The target, a bacterial zinc-ribbon domain-containing protein, presents a helical surface rich in alanine and other nonpolar residues, with charged side chains scattered among them. A binder has to cover the nonpolar patches closely while leaving those charges either paired or in contact with water.

Target sequence: MDDKVKELLDRIRSTAADAADAAAGTARVAGKRAGQMVDVAKLNVQLFDLSGEYNDVLRQLGEVMYQTHKGESQDEEKIAGLLTQADELSGKIAELRERIAALRQSRTCPNCGAVCGKDDQFCRRCGGSL

The starting design is a 90-residue helical minibinder: NKEEEAEAILEAARTIIIIIDLIERLREAYKKGKVSPEEVIELLRELLEFLNSNEELRKAVKELAEELIEAIEMLIKFFEKKREEEEESQ

The two are predicted to dock like this:
Amino acid sequence: MDDKVKELLDRIRSTAADAADAAAGTARVAGKRAGQMVDVAKLNVQLFDLSGEYNDVLRQLGEVMYQTHKGESQDEEKIAGLLTQADELSGKIAELRERIAALRQSRTCPNCGAVCGKDDQFCRRCGGSL
Amino acid sequence: NKEEEAEAILEAARTIIIIIDLIERLREAYKKGKVSPEEVIELLRELLEFLNSNEELRKAVKELAEELIEAIEMLIKFFEKKREEEEESQ
Repeated sequence: MDDKVKELLDRIRSTAADAADAAAGTARVAGKRAGQMVDVAKLNVQLFDLSGEYNDVLRQLGEVMYQTHKGESQDEEKIAGLLTQADELSGKIAELRERIAALRQSRTCPNCGAVCGKDDQFCRRCGGSL
Repeated sequence: NKEEEAEAILEAARTIIIIIDLIERLREAYKKGKVSPEEVIELLRELLEFLNSNEELRKAVKELAEELIEAIEMLIKFFEKKREEEEESQ
């Protein structure tokens, strides 16, 4: 199962890379069309990275709790630093989830490039059909 | 028109590559014990929802998108089984 899926993903990646290379030569006018799908994918990568950092901070706090249980002396400055990091990461994760949700509920107008609602029939900026 | 069609294909293909890279990073994180099977399943379902709702991507690279959806569905089943096995081993 895992090897079969890995082979499938490798084939898809190779085919996608070939398609991207072929399209890149013709798409030299790139940059006029903001790609929501690439943006959402990139935000999910950032979310994954931040979640990993957050879990690592919580793991370190758990280690401190266990060391305290065993009677070890604790560095209050270290604990405060870990809690501050957890608060900061939690806030960044929440903001990123909100941005991802907003992008899923939006689309880019093909006429003017404005961000519009996914279910809109007309662009809110130029009035073009969506 | 050829330039716009090429831009759509390029964007879609790059998106697929990014998703596959994320999946591989997620699988690696699971092997290292950095994430639980539930966390993996959650992200995979989000990726699946993204692919299923993105008609422009599926229009641009239909067969690749369908194959990726199938691969993600297989991975979700795999990790659902792993989650069940870990709960039984606890």

The structures and binding effects described here may be plausible, but all are computed and none is measured. Each step applies one or more swaps to the current lead, meaning the best binder so far.

## Step 1: E11P/A12Q/F50T

In the starting binder, Glu11 hydrogen-bonds to the backbone of target Gly35, Ala12 has no steady partner, and Phe50 rests on target Met37. Compared with the start, the binder carrying E11P/A12Q/F50T shows a predicted loss of affinity. The complex cannot be modelled reliably, so its contacts are unknown. Proline may disrupt helix 1, though the other swaps could also contribute. The starting design remains the lead.

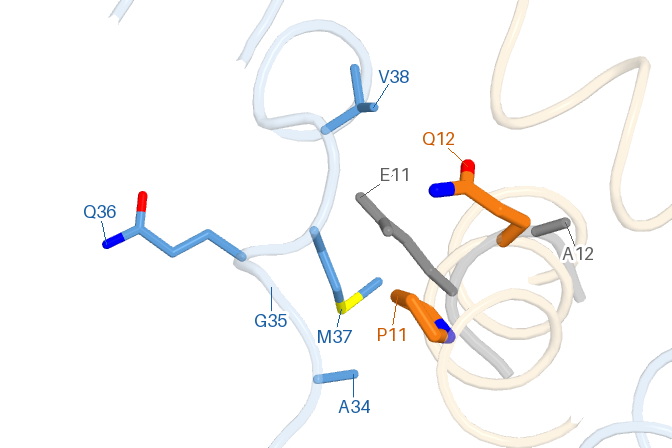
E11P and A12Q beside target residues Ala34 to Val38, with old side chains in gray, new ones in orange and the target in blue. Only one of the repeated predictions is pictured each time, with dashes for its possible hydrogen bonds; only those that persist from model to model count as bonds in the text.

## Step 2: I20V/E46R

Binder Ile20, on helix 1, lies against target Leu9, Ile12 and Arg13, while Glu46, on helix 2, forms a salt bridge with target Arg104. Here I20V/E46R raises predicted binding, and both swaps are kept. Val20 retains target Leu9 and Arg13 but releases Ile12. Arg46 meets the like-charged target Arg97, which also pairs with binder Glu42. Binder Ile17 now reaches target Arg13, suggesting that the smaller valine lets the helix settle, although neither swap is isolated.

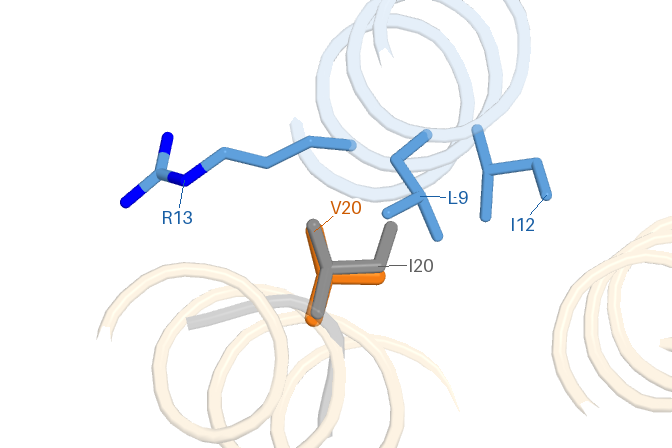
I20V with target Leu9, Ile12 and Arg13.

## Step 3: T15Q/I19F

On binder helix 1, Thr15 touches target Met37 and hydrogen-bonds to the backbone of target Val38, while Ile19 grazes target Ala41. If T15Q/I19F is applied, binding is predicted to go down. Gln15 keeps the methionine contact without the hydrogen bond, Phe19 finds no steady partner, and several neighbouring contacts disappear. The larger side chains may unseat the helix. Neither swap is kept.

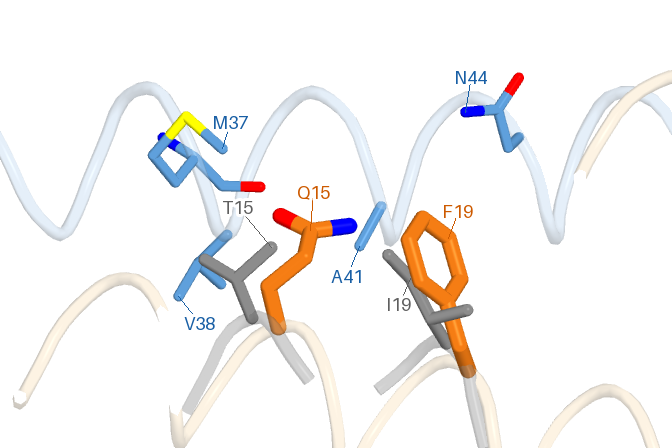
T15Q and I19F with target Met37, Val38, Ala41 and Asn44.

## Step 4: E3D/V20I

Binder Glu3, near the start of helix 1, only skims target Thr26, Ala27 and Arg28, and Val20 sits on target Leu9 and Arg13. Against the current lead, the binder carrying E3D/V20I shows a large predicted loss of affinity and is dropped. Asp3 remains peripheral. Ile20 regains target Ile12, but other helix 1 contacts with target Gly35, Asn44 and Phe48 are lost. Together with step 2, this suggests that extra bulk at position 20 costs packing elsewhere, though aspartate's weaker helix preference may also matter.

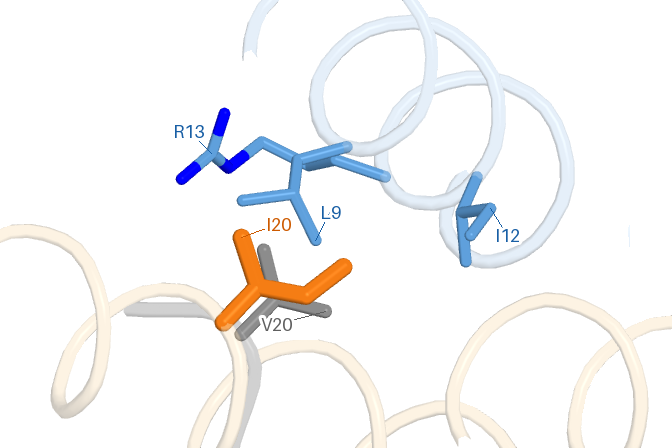
V20I with target Leu9, Ile12 and Arg13.

## Step 5: R14V/E39R

Binder Arg14, on helix 1, brushes target Val38, and Glu39, on helix 2, hydrogen-bonds to target Asn55. Here R14V/E39R raises computed binding, and the pair is carried forward. Val14 fits against target Val38 and Ala41, while Arg39 has no lasting contact. The binder shifts, bringing its Glu7 and Leu10 onto target Met37 as its Thr15 moves off. A compact nonpolar residue probably suits this patch better than a long charged one, but the two swaps cannot be separated.

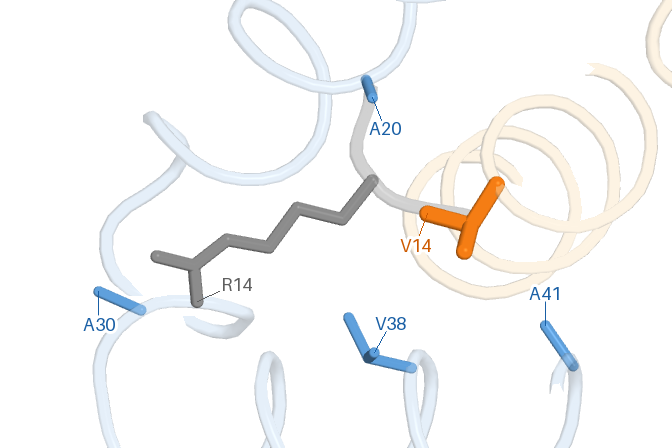
R14V with target Ala20, Ala30, Val38 and Ala41.

## Step 6: L22M

In the shifted pose, Leu22 on binder helix 1 has no steady contact with the target. If L22M is applied, binding is expected to go up, and this design becomes the current lead. Met22 reaches target Val45 and Phe48, and binder Ala13 picks up target Ala19. The gain belongs to this one swap, plausibly because a longer, flexible side chain spans a gap that leucine cannot.

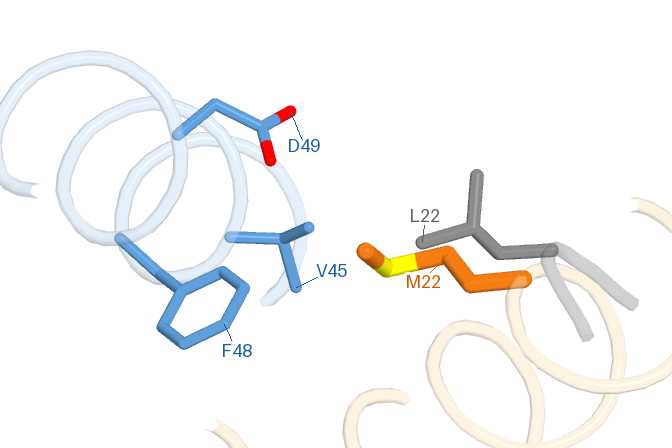
L22M with target Val45, Phe48 and Asp49.

## Step 7: E49H

Glu49, on binder helix 2, makes no persistent target contact in the current lead. Relative to that design, the binder carrying E49H shows essentially no change in predicted affinity. His49 does not engage the target either, which probably explains why removing the charge matters so little. The swap is not kept.

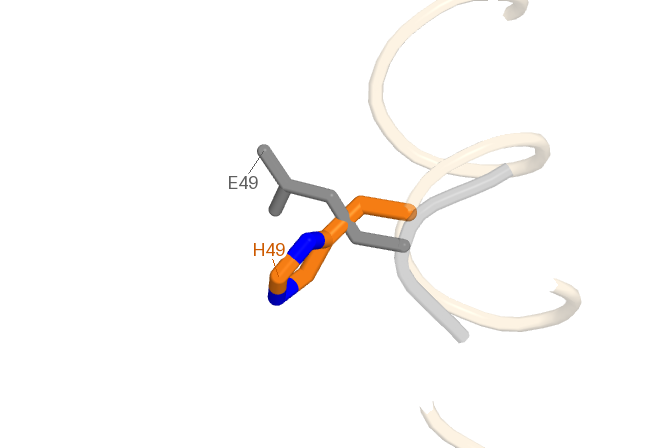
E49H, with no target residue near enough to be drawn.

## Step 8: I9L/V20A/K31Q

Along binder helix 1, Ile9 touches target Ala23, Val20 touches target Leu9 and Arg13, and Lys31 pairs with target Asp2. Here I9L/V20A/K31Q keeps modelled binding about steady, and the lead stands. Leu9 holds the same partner, Ala20 only grazes its neighbours, and Gln31 gives up the salt bridge. New packing of binder Ile23 on target Leu9 and binder Leu68 on target Ile12 may compensate. Position 20 appears to tolerate a smaller residue.

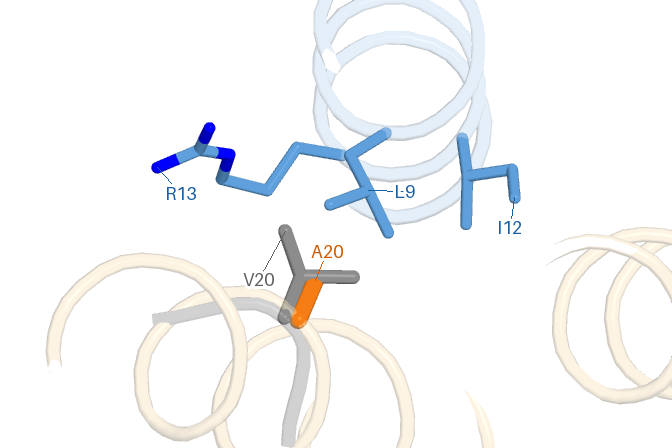
V20A with target Leu9, Ile12 and Arg13.

## Step 9: E4P/E24Q

On binder helix 1, Glu4 forms a salt bridge with target Lys118, and Glu24 lies near the like-charged target Asp10. With E4P/E24Q applied, binding is predicted to stay roughly flat. Gln24 hydrogen-bonds to target Asp10 and touches target Leu9, while Pro4 loses the salt bridge. Relief of repulsion at one site may offset the loss at the other. Neither swap is retained.

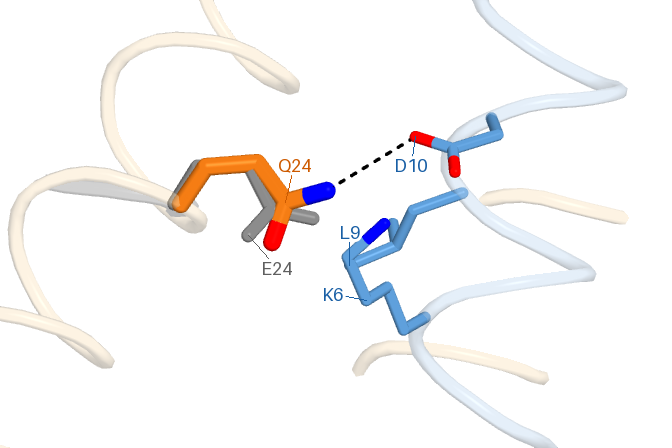
E24Q with target Lys6, Leu9 and Asp10.

## Step 10: I16A/F50I/L64K

Binder Ile16 touches target Ala16, Phe50 now rests on target Phe48, and Leu64, on helix 4, covers target Ile12, Thr15 and Ala16. Compared with the current lead, the binder carrying I16A/F50I/L64K shows lower predicted affinity and is set aside. Binder Ala16 hardly reaches its partner, Ile50 loses contact, and Lys64 keeps only target Thr15. Thinner nonpolar packing across three binder helices is the likely cause, with no single swap clearly responsible.

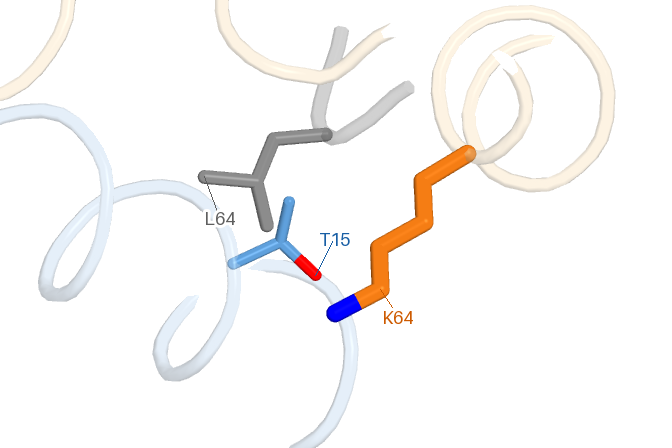
L64K with target Thr15, the old binder overlaid on the new pose.

## Step 11: M22Y/R27Y

Binder Met22 lies on target Val45 and Phe48, while Arg27, further along helix 1, holds target Asp2 through a salt bridge and a backbone hydrogen bond. Here M22Y/R27Y leaves predicted binding about level, so the lead is unchanged. Tyr22 merely skims target Asp49, whereas Tyr27 hydrogen-bonds to and leans on target Asp2. A new salt bridge from binder Glu24 to target Arg13 may help make up for the lost methionine packing.

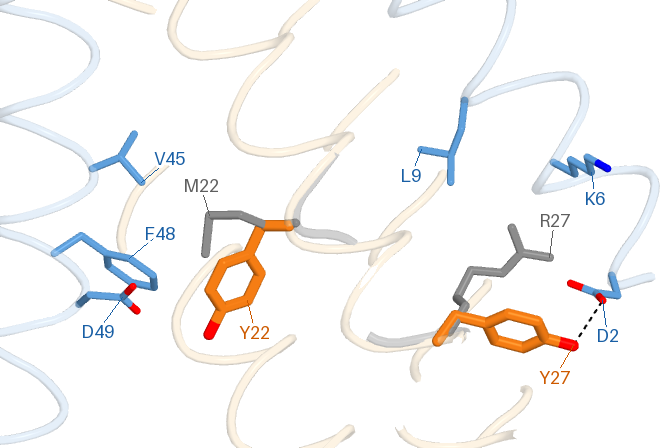
M22Y and R27Y with target Asp2, Lys6, Leu9, Val45, Phe48 and Asp49.

## Step 12: K2A

Binder Lys2 sits at the beginning of helix 1 without a steady target partner. If K2A is applied, binding is expected to stay about flat. Ala2 is equally uninvolved and no other contacts change, as befits a position outside the interface. The lead keeps its lysine.

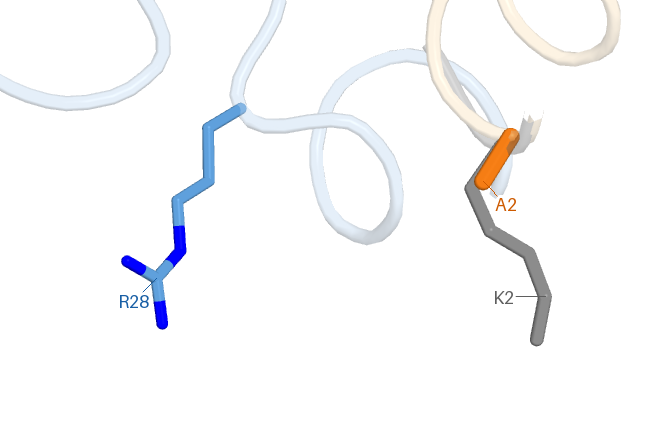
K2A with target Arg28.

## Step 13: E7W/V14Y/L68F

Binder Glu7 lies against target Arg33 and Met37 and forms a salt bridge with the arginine. Val14 covers target Val38 and Ala41, and Leu68, on helix 4, grazes target Leu9 and Ile12. Against the current lead, the binder carrying E7W/V14Y/L68F shows a large loss of computed affinity and is discarded. Trp7 keeps both neighbours but loses the charge pair, Tyr14 loses target Ala41, and Phe68 reaches target Ile12. Other helix 1 contacts also lapse, suggesting that the rings crowd a close fit, though their separate effects are unknown.

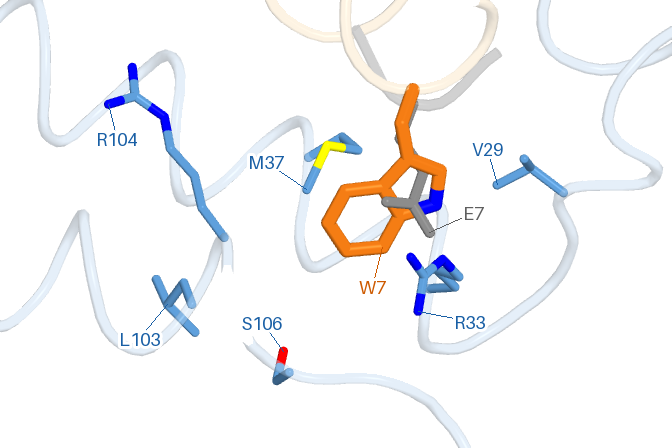
E7W with target Val29, Arg33, Met37 and Arg104.

## Step 14: K31S

Binder Lys31, late in helix 1, forms a salt bridge with target Asp2. Here K31S holds predicted binding roughly steady and is not adopted. Ser31 has no stable target contact. The lost bridge seems to add little, perhaps because binder Arg27 already pairs with the same aspartate.

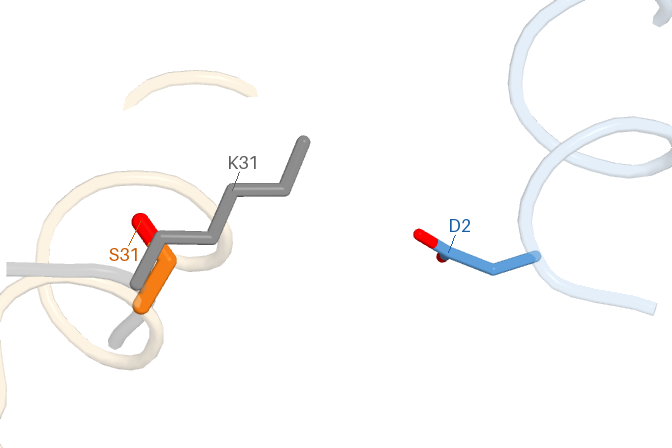
K31S with target Asp2.

## Step 15: F78W

Phe78, on binder helix 4, rests on target Met1. With F78W applied, modelled binding stays about the same. Trp78 touches that same methionine and gains no other partner, so the larger ring apparently adds nothing useful at this end of the site. Phenylalanine stays.

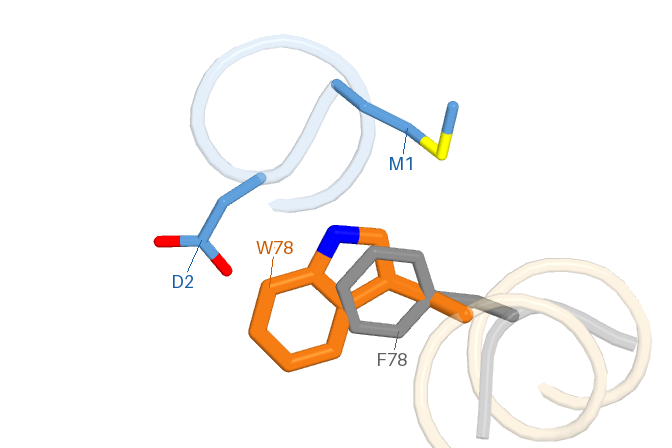
F78W with target Met1 and Asp2.

## Step 16: K2P

Binder Lys2 has no lasting contact with the target. Relative to the current lead, the binder carrying K2P shows no appreciable change in predicted affinity. Pro2 also stays clear of the target. Proline is probably tolerated because the first turn of a helix does not need the backbone hydrogen-bond donor that it lacks. The swap is not carried forward.

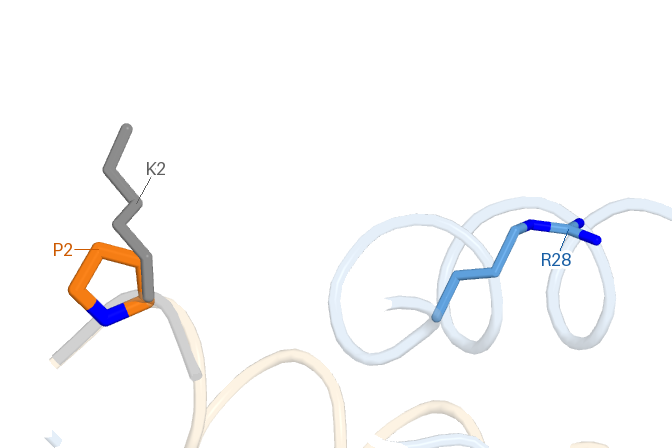
K2P with target Arg28.

## Step 17: I18W/L43W

Binder Ile18, on helix 1, nestles against target Ala41, Lys42 and Val45, and Leu43, on helix 2, touches target Phe48. Here I18W/L43W lowers predicted binding, and neither swap is kept. Trp18 loses target Ala41. Trp43 stays on target Phe48, but binder Met22 comes off that ring. One or both tryptophans may be too large for the space available.

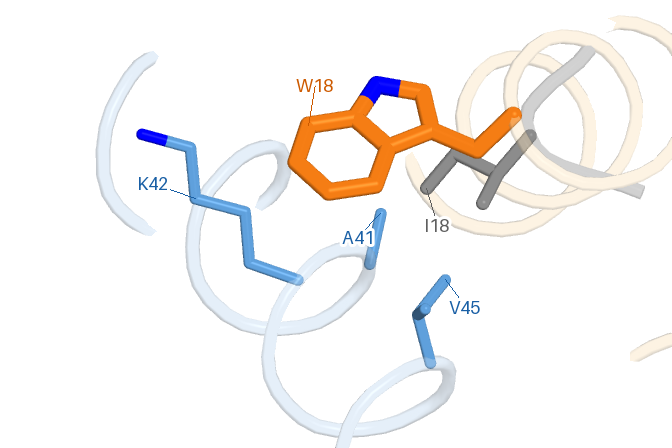
I18W with target Ala41, Lys42 and Val45.

## Step 18: E11Q/R46Q

Binder Glu11 lies across target Met37, Val40 and Ala41, hydrogen-bonds to target Asn44 and pairs with target Arg104. Binder Arg46 now rests on target Phe48 and hydrogen-bonds to its backbone. If E11Q/R46Q is applied, binding is predicted to fall sharply, so the lead stands. Gln11 keeps only target Val40, and Gln46 touches the phenylalanine without the hydrogen bond. Binder Leu10 and Leu43 also lose packing. The likely cost is polar and nonpolar contacts failing together, and either swap could dominate.

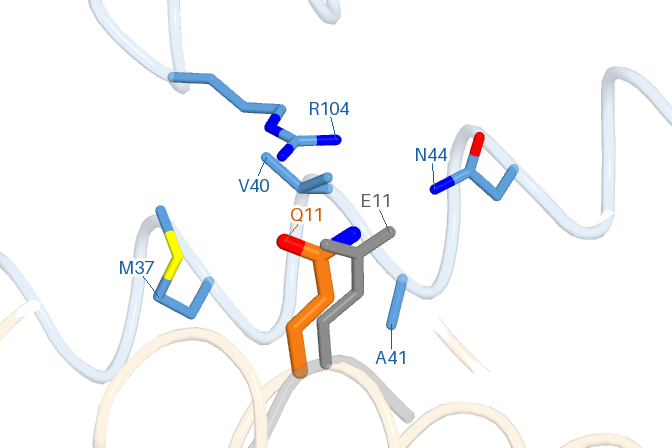
E11Q with target Met37, Val40, Ala41, Asn44 and Arg104.

## Step 19: L10I/E11V/I18L

On binder helix 1, Leu10 touches target Ala20, Ala24, Ala34 and Met37. Glu11 has its packing and its polar links to target Asn44 and Arg104, and Ile18 meets target Ala41, Lys42 and Val45. Compared with the current lead, the binder carrying L10I/E11V/I18L shows a predicted gain in affinity, and all three swaps are kept.

Ile10 sits on target Ala24, Val29 and Met37, Val11 sits on target Met37 and Val40, and Leu18 inherits isoleucine's partners. The contacts do not explain the gain, since the polar links and some packing elsewhere vanish. One possibility is that valine is cheaper to bury here than either glutamate or glutamine.

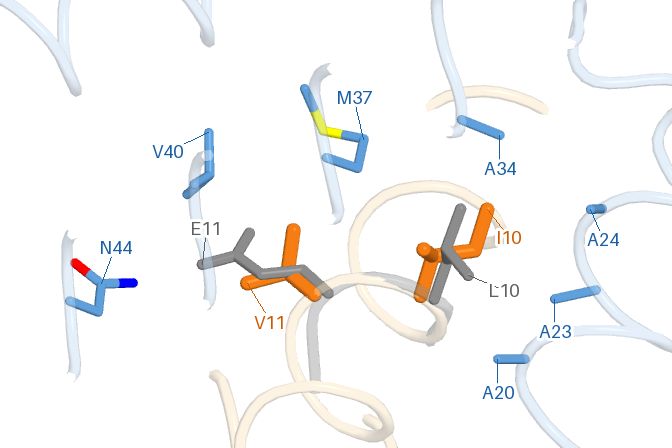
L10I and E11V with target Ala20, Ala24, Ala34, Met37, Val40 and Asn44.

## The resulting design

The best design overall comes from step 19: NKEEEAEAIIVAAVTIILIVDMIERLREAYKKGKVSPERVIELLRRLLEFLNSNEELRKAVKELAEELIEAIEMLIKFFEKKREEEEESQ

It carries L10I/E11V/R14V/I18L/I20V/L22M/E39R/E46R. It is predicted to bind far better than the start, and its interface is modelled with confidence.

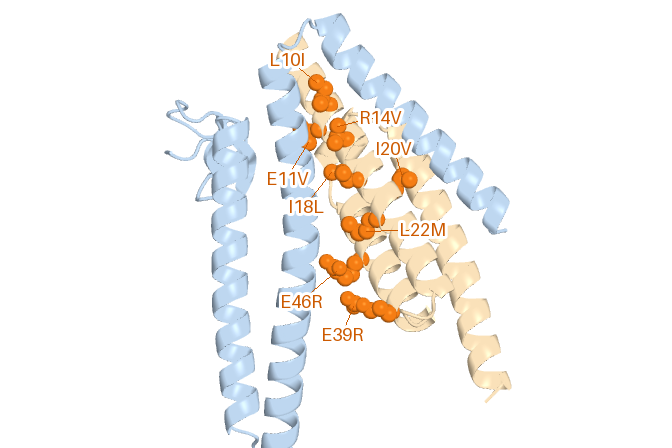
The whole final complex, with the target in pale blue, the binder in pale orange and the side chains that differ from the start as orange spheres.

## What this target wants

The predictions favor a row of modestly sized aliphatic side chains along binder helix 1. Ile10, Val11, Val14 and Leu18 cover the target surface around Met37, Val38, Val40, Ala41 and Val45, while binder Ala13 and Ile17 meet the stretch around target Ala16. Position 20 fares well as valine and appears to accept alanine. Methionine over leucine at position 22 is the only gain traced to a single swap; the other improvements come from combinations.

On binder helix 2, the favored arrangement surrounds target Phe48 with Leu43, Leu47, Phe50 and Arg46, the last adding a hydrogen bond to the backbone. On helix 4, nonpolar Leu64, Ala71, Met74, Leu75 and Phe78 cover the target's N-terminal stretch. Salt bridges join binder Glu7 to target Arg33 and binder Arg27 to target Asp2, whereas the swaps tried at binder positions 2, 31, 49 and 78 make little predicted difference.

The predictions disfavor combinations that put large aromatics at binder positions 7, 14, 18 or 43, restore isoleucine at 20, place proline or glutamine at 11, replace Arg46 with glutamine, or strip the packing from Phe50 and Leu64. Overall, they favor a close nonpolar fit over added bulk.